# Mutations in a minibinder against a Deinococcus polyketide cyclase/dehydrase

Target sequence: MHICSFSAKTSASAQTIWQLWINPKHWPRWDSTVQSAELSGPFRQGNSGTINHKDGTTSRFTILSCDMLQTIVLSFPLGMGVELLVKREWKQDGDQVMFRHELSLMGPALAKMVHASRKEALKKATLESMEQLLGLLERDPGSQDQPSGSHRTAL

Starting binder sequence: MTVTFRLKKGIVAELVLRRNGVYYQMWGSEDDDLDEEDVERVREFLDELMDKVENPVLEELEELGERFEDIVDFDSYRRAIREVIEEKRRRQ

This is the structural model for those sequences.
Amino acid sequence: MHICSFSAKTSASAQTIWQLWINPKHWPRWDSTVQSAELSGPFRQGNSGTINHKDGTTSRFTILSCDMLQTIVLSFPLGMGVELLVKREWKQDGDQVMFRHELSLMGPALAKMVHASRKEALKKATLESMEQLLGLLERDPGSQDQPSGSHRTAL
Amino acid sequence: MTVTFRLKKGIVAELVLRRNGVYYQMWGSEDDDLDEEDVERVREFLDELMDKVENPVLEELEELGERFEDIVDFDSYRRAIREVIEEKRRRQ
């Protein structure tokens, strides 16, 4: 069951975005729901981790797919045989990168309908996180504007 | 500038024009599961739209809507692309 898809174009490098997504210590910097995250090993297919949320809850995840600079798929079990899938993709488009962040539910149809009430909250949290990510990418240390006067970049 | 599209098949999209970029989010307006082919079709349309709105040309945007008439509400779409063109003209 599709929840939402977010897509953006950015001038940030694919390597910068990749590092923010494969290193769980960076997740609190762009995901406002995350207090901390831990991974049992390197960020690669088959490994699992946990997220400690700011609301005091904990989530577990498994890395279902990790193809360098192309695709990441995470699975979050929600109970009743339902999984939240988080798919991330990106593609180089000239001087820009297009990236996608997509949420869907997998599992038995009746069990998915029980979780469907979370759809609006998941959509909203996704938008907030992706907007924070874009803001962070605009301040990338490797591409930051000089501290000179702002008239050079003003419109 | 934020432009909201009510597309066919119960799909809603929100496209946001920033000075330094563009993004969209799409979702189903109903609790029912969406057809995967419809989701892919809408993403294809919105990806092309993102490419075109940075340097908008009315004829190109109209052609895009025609190629995707199976998912686009053309009256709503025509109003939206005219707003995009007017916004870009004001910023130049």

All structures and binding outcomes below were computed, and none was measured in an assay.

## Gln25 to Tyr

Gln25, in the binder's third strand, hydrogen-bonded to the backbone of target Lys123 and touched Leu127. The Tyr variant was predicted to bind about as well as the parent sequence and was not kept. The pose shifted and Tyr25 paired its backbone with target Ser7, apparently trading old contacts for comparable ones.

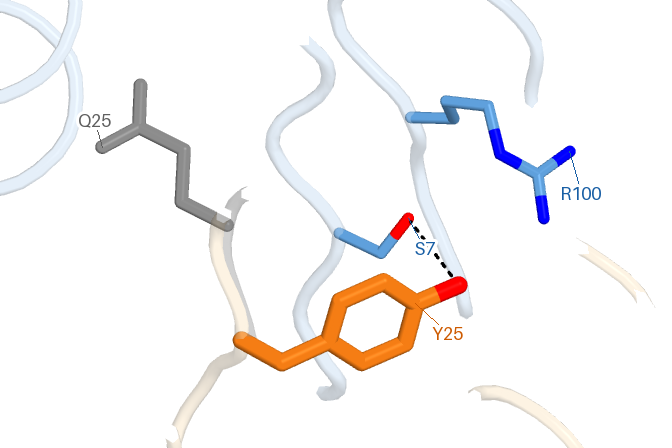
Gln25 (gray, old binder overlaid on the new pose) to Tyr (orange), with target Ser7 and Arg100 (blue). Only one of the repeated predictions is pictured each time, with dashes for its possible hydrogen bonds; the text goes by what most predictions agree on, which may be fewer bonds.

## Met26 to Val

Met26, in the same strand, lay against target Ser5 and paired with its backbone. The Val variant was expected to lose much of its affinity. No reliable pose emerged, leaving the cause unclear.

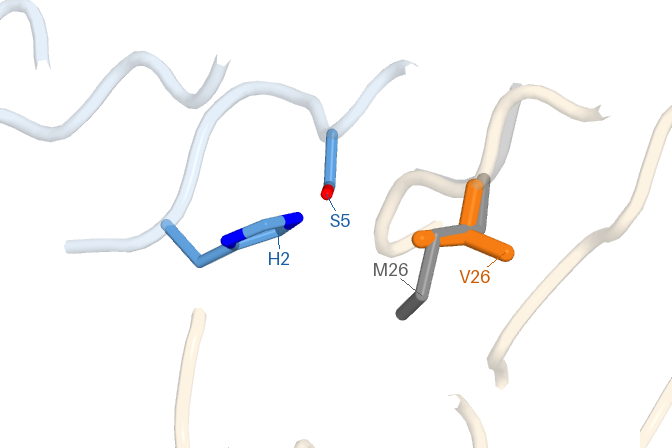
Met26 to Val, with target His2 and Ser5.

## Glu54 to Asp

Glu54, in the binder's first helix, grazed target Lys9 and Gln96. The Asp variant was modelled as about as good a binder as the parent sequence, which was retained. Asp54 made no stable contact, but there had been little to lose.

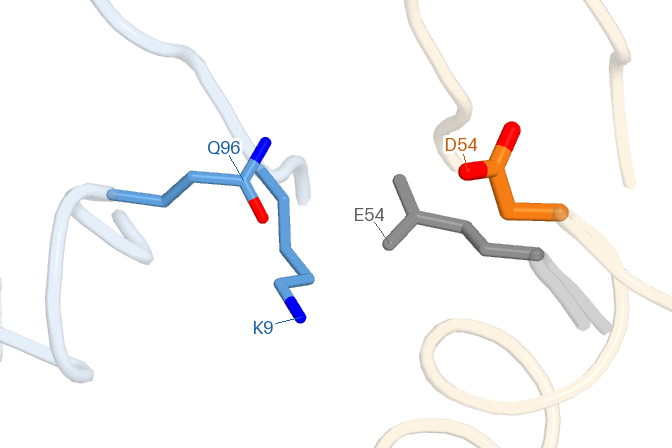
Glu54 to Asp, with target Lys9 and Gln96.

## Arg43 to Asn

Arg43, in the first helix, formed a salt bridge with target Glu102 but pressed against the positive Arg100. With Asn, the predicted interface became stronger, and this candidate became the parent sequence. Asn43 still touched Arg100 and hydrogen-bonded to Glu102, probably relieving charge repulsion. The pose also shifted: binder Tyr24 replaced Tyr23 against target Phe6 and Ala8.

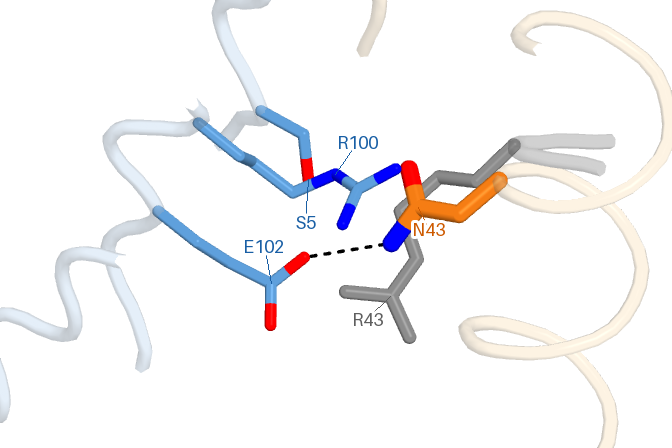
Arg43 to Asn, with target Ser5, Arg100 and Glu102.

## Lys9 to Gly, Ser29 to Pro and Asn43 to Arg

The binder's loop residue Lys9 had no stable contact, Ser29 hydrogen-bonded through its backbone to target Lys119, and Asn43 met target Arg100 and Glu102. Together, the mutations made predicted binding weaker. Gly9 stayed unengaged and Pro29 kept the backbone bond, while the pose shifted and binder Tyr24 left target Phe6 and Ala8. Arg43 restored both salt bridge and repulsion, making it a plausible cause.

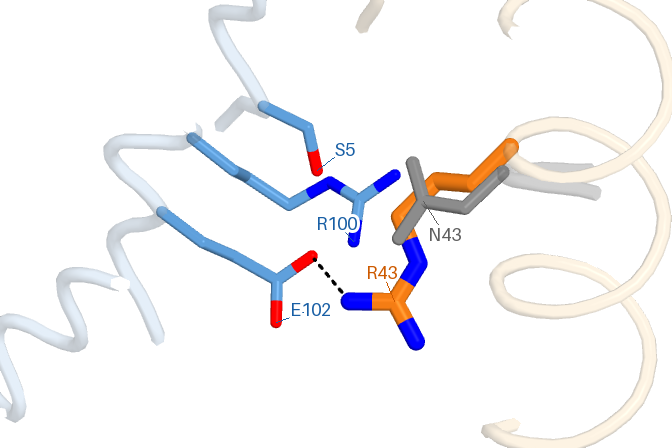
Asn43 to Arg, with target Ser5, Arg100 and Glu102.

## Asp47 to Gln

Asp47, in the first helix, touched target Met98 and formed a salt bridge with Arg100. The Gln variant was predicted to bind about equally well and was not adopted. Gln47 kept only the Met98 contact, suggesting that the bridge contributed little.

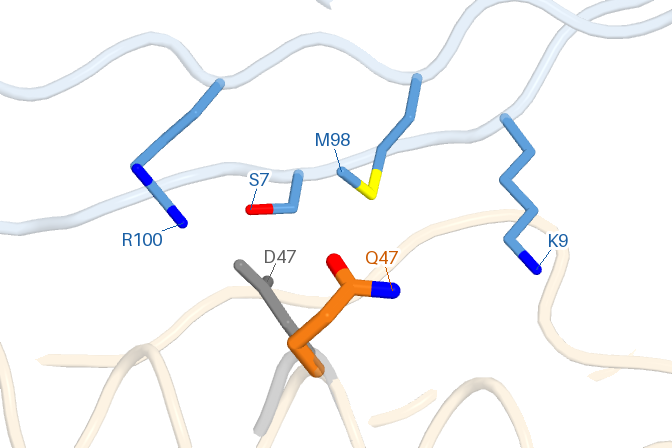
Asp47 to Gln, with target Ser7, Lys9, Met98 and Arg100.

## Met26 to Ile

In the parent sequence, Met26 now nestled among target Cys4, Phe6, Lys123, Thr126 and Leu127. The Ile variant was expected to suffer a large loss of affinity. The pose shifted, with Ile26 touching target His2 and pairing with the Ser5 backbone. A shorter, branched side chain may fit poorly between the target's strand and helix.

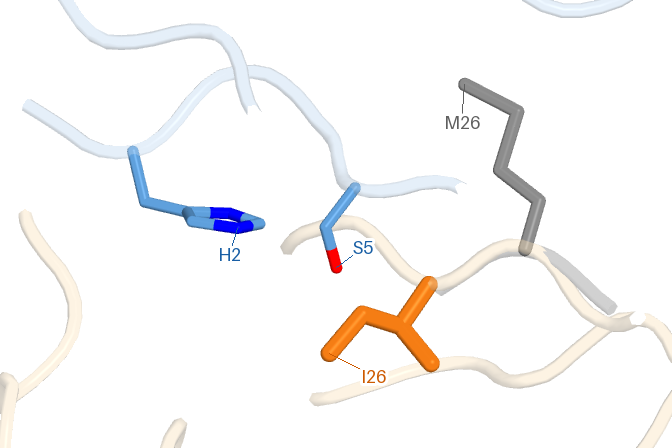
Met26 to Ile, with the old binder overlaid on the new pose and target His2 and Ser5.

## Val39 to Glu, Asn43 to Gln and Glu54 to Met

Along the first helix, Val39 touched target His2, Asn43 met Arg100 and Glu102, and Glu54 now formed a salt bridge with Lys9. This candidate was modelled as a far worse binder than the parent sequence. Its pose was too uncertain to interpret, and no single mutation could be blamed.

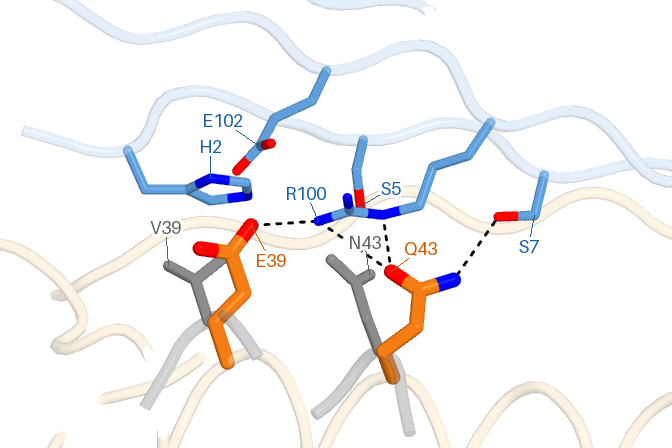
Asn43 to Gln and Val39 to Glu, with target His2, Ser5, Ser7, Arg100 and Glu102.

## Asp51 to Ser

Asp51, in the first helix, formed a salt bridge with target Lys9 but sat near the negative Asp93. With Ser, the computed interface was neither stronger nor weaker, so the parent sequence stood. Ser51 only brushed Lys9, and losing both attraction and repulsion may have evened out.

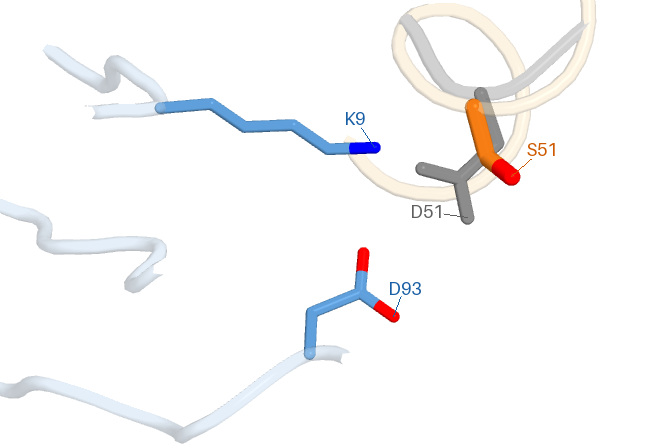
Asp51 to Ser, with target Lys9 and Asp93.

## Gln25 to Tyr, Gly28 to Ala and Asp51 to Tyr

Gln25 now paired with target Ser7, Gly28 grazed target His2, Ile3, Cys4 and Lys123, and Asp51 lay near target Lys9 and Asp93. The mutations made predicted binding stronger, and all three were carried forward. Tyr25 kept the pairing and hydrogen-bonded to target Arg100, while Ala28 settled against Cys4 and Lys123. Tyr51 covered target Lys9, Asp93 and Met98 and hydrogen-bonded to Asp93. Fuller packing probably helped, but the credit could not be divided, and Tyr25 alone had made little difference in the starting binder.

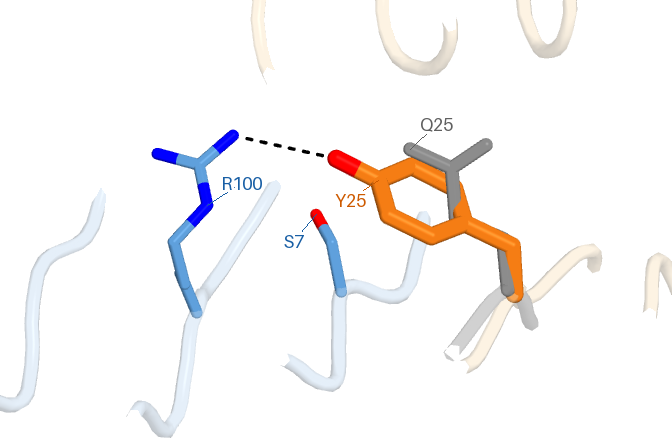
Gln25 to Tyr, with target Ser7 and Arg100.

## Tyr51 to Trp

Tyr51 rested on target Lys9, Asp93 and Met98, hydrogen-bonding to Asp93. The Trp variant was predicted to bind about as well, and Tyr was retained. Trp51 lost the hydrogen bond but also reached target Gln96, suggesting that either aromatic ring could cover this patch.

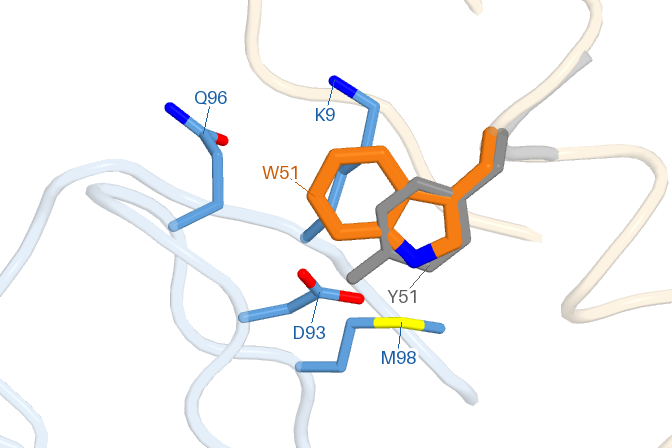
Tyr51 to Trp, with target Lys9, Asp93, Gln96 and Met98.

## Asn20 to Arg, Met26 to Ala and Glu54 to Asp

The binder's loop residue Asn20 hydrogen-bonded to target Glu138, Met26 touched Cys4, Lys123, Thr126 and Leu127, and Glu54 bridged to Lys9. The candidate was expected to lose affinity. Asp54 kept its salt bridge, but Arg20 made no lasting contact and Ala26 only skimmed target Ser5, Phe6 and Leu127. Either loss could have contributed.

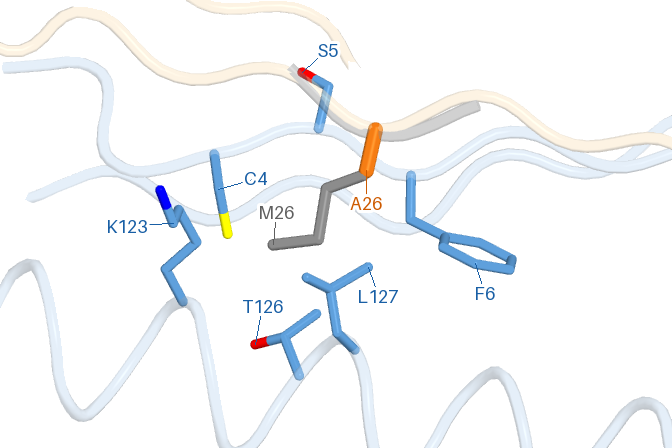
Met26 to Ala, with target Cys4, Ser5, Phe6, Lys123, Thr126 and Leu127.

## Ala28 to Glu

Ala28, in the third strand, sat against target Cys4 and Lys123. The Glu variant was modelled as a worse binder than the parent sequence. Glu28 gained a salt bridge with Lys123 but left Cys4 and approached target Glu120. Repulsion and lost packing probably outweighed the bridge.

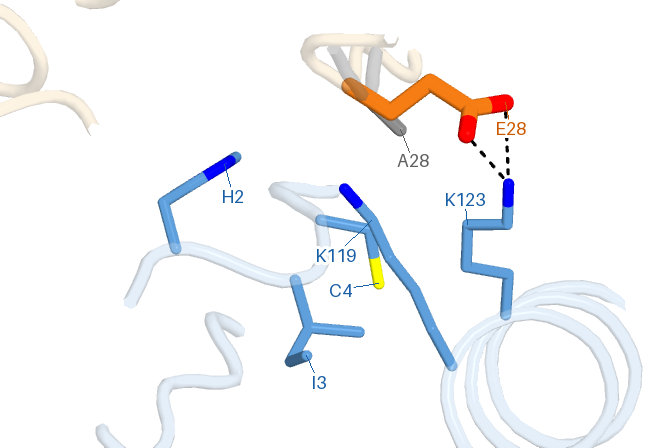
Ala28 to Glu, with target His2, Ile3, Cys4, Lys119 and Lys123.

## Asp31 to Gln, Asn43 to Glu and Tyr51 to Glu

Asp31, in a binder loop, had no stable contact, Asn43 met target Arg100 and Glu102, and Tyr51 covered target Lys9, Asp93 and Met98. Under these mutations, the predicted interface became much weaker. Gln31 grazed target Lys119, Glu43 bridged to Arg100 but lay near the like-charged Glu102, and Glu51 lost contact. The new repulsion and the missing ring were both plausible causes.

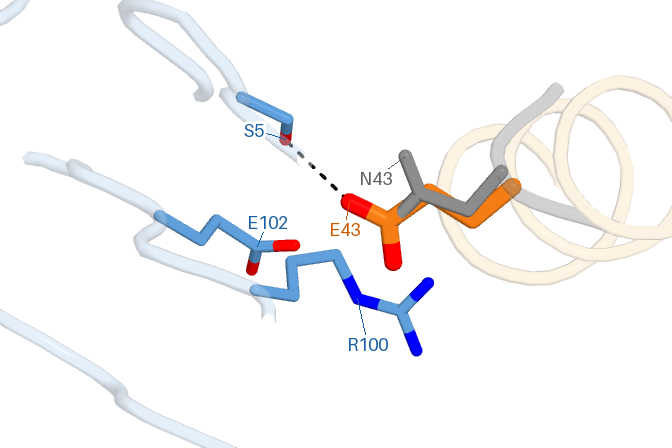
Asn43 to Glu, with target Ser5, Arg100 and Glu102.

## Arg19 to Lys, Asn20 to Glu and Asn43 to Gln

Arg19, in a binder loop, had no stable contact, while Asn20 and Asn43 hydrogen-bonded to target Glu138 and Glu102, respectively. The mutations made computed binding weaker. Lys19 stayed unengaged, Glu20 met the like-charged Glu138, and Gln43 hydrogen-bonded to target Ser5 instead of Glu102. The pose shifted, taking binder Tyr24 off target Phe6. Repulsion may have contributed, though no mutation was isolated.

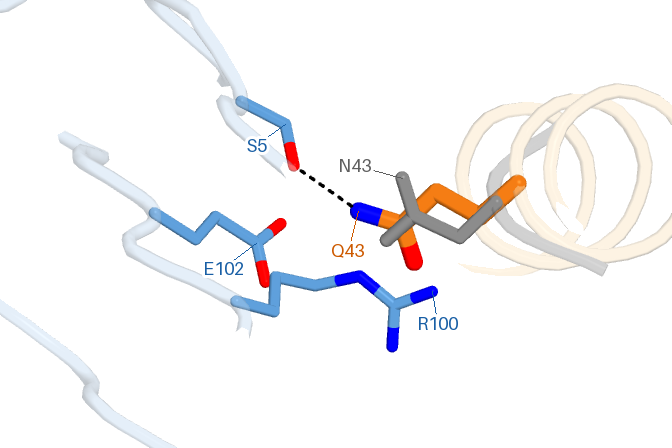
Asn43 to Gln, with target Ser5, Arg100 and Glu102.

## Tyr24 to Lys

Tyr24, in the third strand, lay against target Phe6, Ala8, Glu131 and Leu134 and hydrogen-bonded to Glu131. The Lys variant was predicted to bind far worse. Lys24 still touched Phe6 and Ala8 and formed a salt bridge with Glu131, but lost Leu134. The bridge apparently could not replace a ring in this largely nonpolar site.

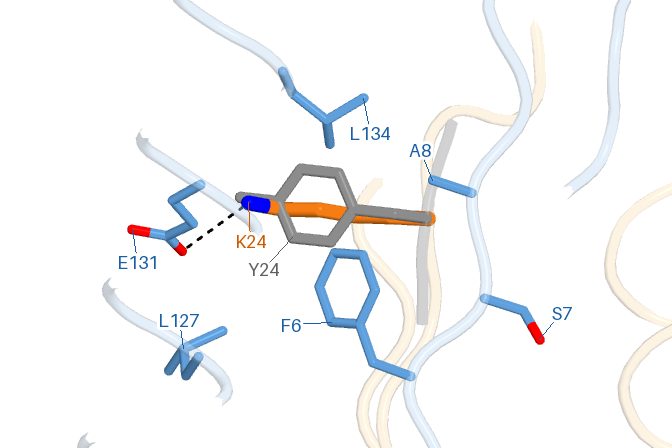
Tyr24 to Lys, with target Phe6, Ser7, Ala8, Leu127, Glu131 and Leu134.

## Val22 to Thr

Val22, in the same strand, touched target Leu134. The Thr variant was expected to keep about the affinity of the parent sequence and was not adopted. Thr22 preserved the contact, probably because it resembles Val in shape.

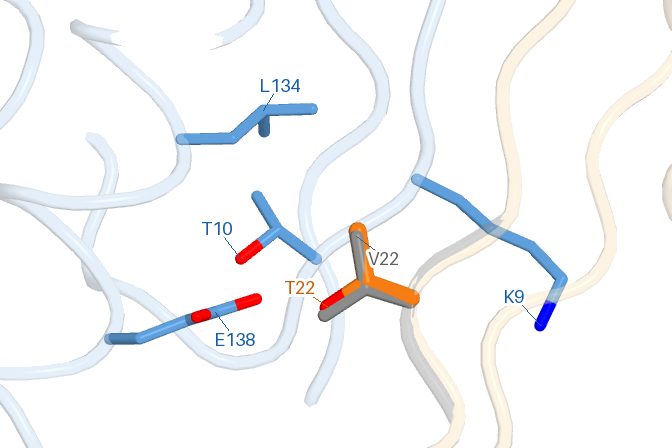
Val22 to Thr, with target Lys9, Thr10, Leu134 and Glu138.

## The final design

The best design combined Arg43 to Asn with Gln25 to Tyr, Gly28 to Ala and Asp51 to Tyr. It was predicted to bind far better than the starting binder, with a confidently modelled interface.

Final sequence: MTVTFRLKKGIVAELVLRRNGVYYYMWASEDDDLDEEDVERVNEFLDELMYKVENPVLEELEELGERFEDIVDFDSYRRAIREVIEEKRRRQ

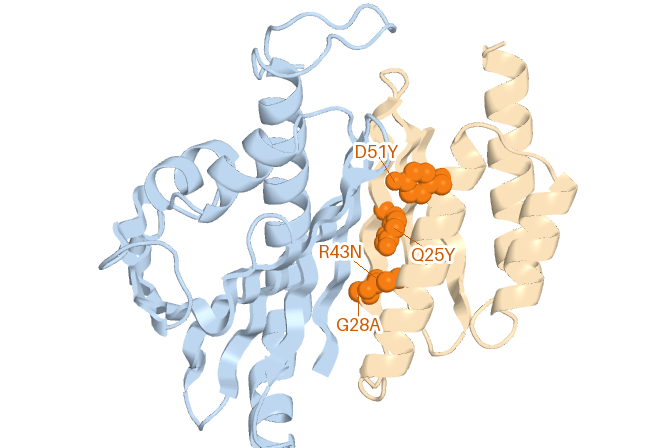
The final complex, with the target pale blue, the binder pale orange and the mutated side chains as orange spheres.

## What the predictions favor

The predictions favored a binder strand whose residues 23, 25 and 27 paired with the backbone of target Lys9, Ser7 and Ser5. The intervening side chains lay between the target's strand and helix: aromatic Tyr24 by Phe6 and Leu134, long, unbranched Met26 by Cys4 and Leu127, and small Ala28 by Cys4 and Lys123. Substitutions to avoid were Lys at 24, Val or Ile at 26, and Glu at 28.

On the binder's first helix, the models preferred neutral Asn43 beside the oppositely charged target Arg100 and Glu102. The best design also had Tyr25 reaching target Arg100, Asn20 bonding to Glu138, and Tyr51, or equally Trp, covering Lys9, Asp93 and Met98, although their individual benefits were not isolated. Positions 22, 47 and 54 tolerated conservative changes. Overall, the predictions favored close packing and neutral hydrogen bonds over salt bridges that displaced packing or brought like charges together.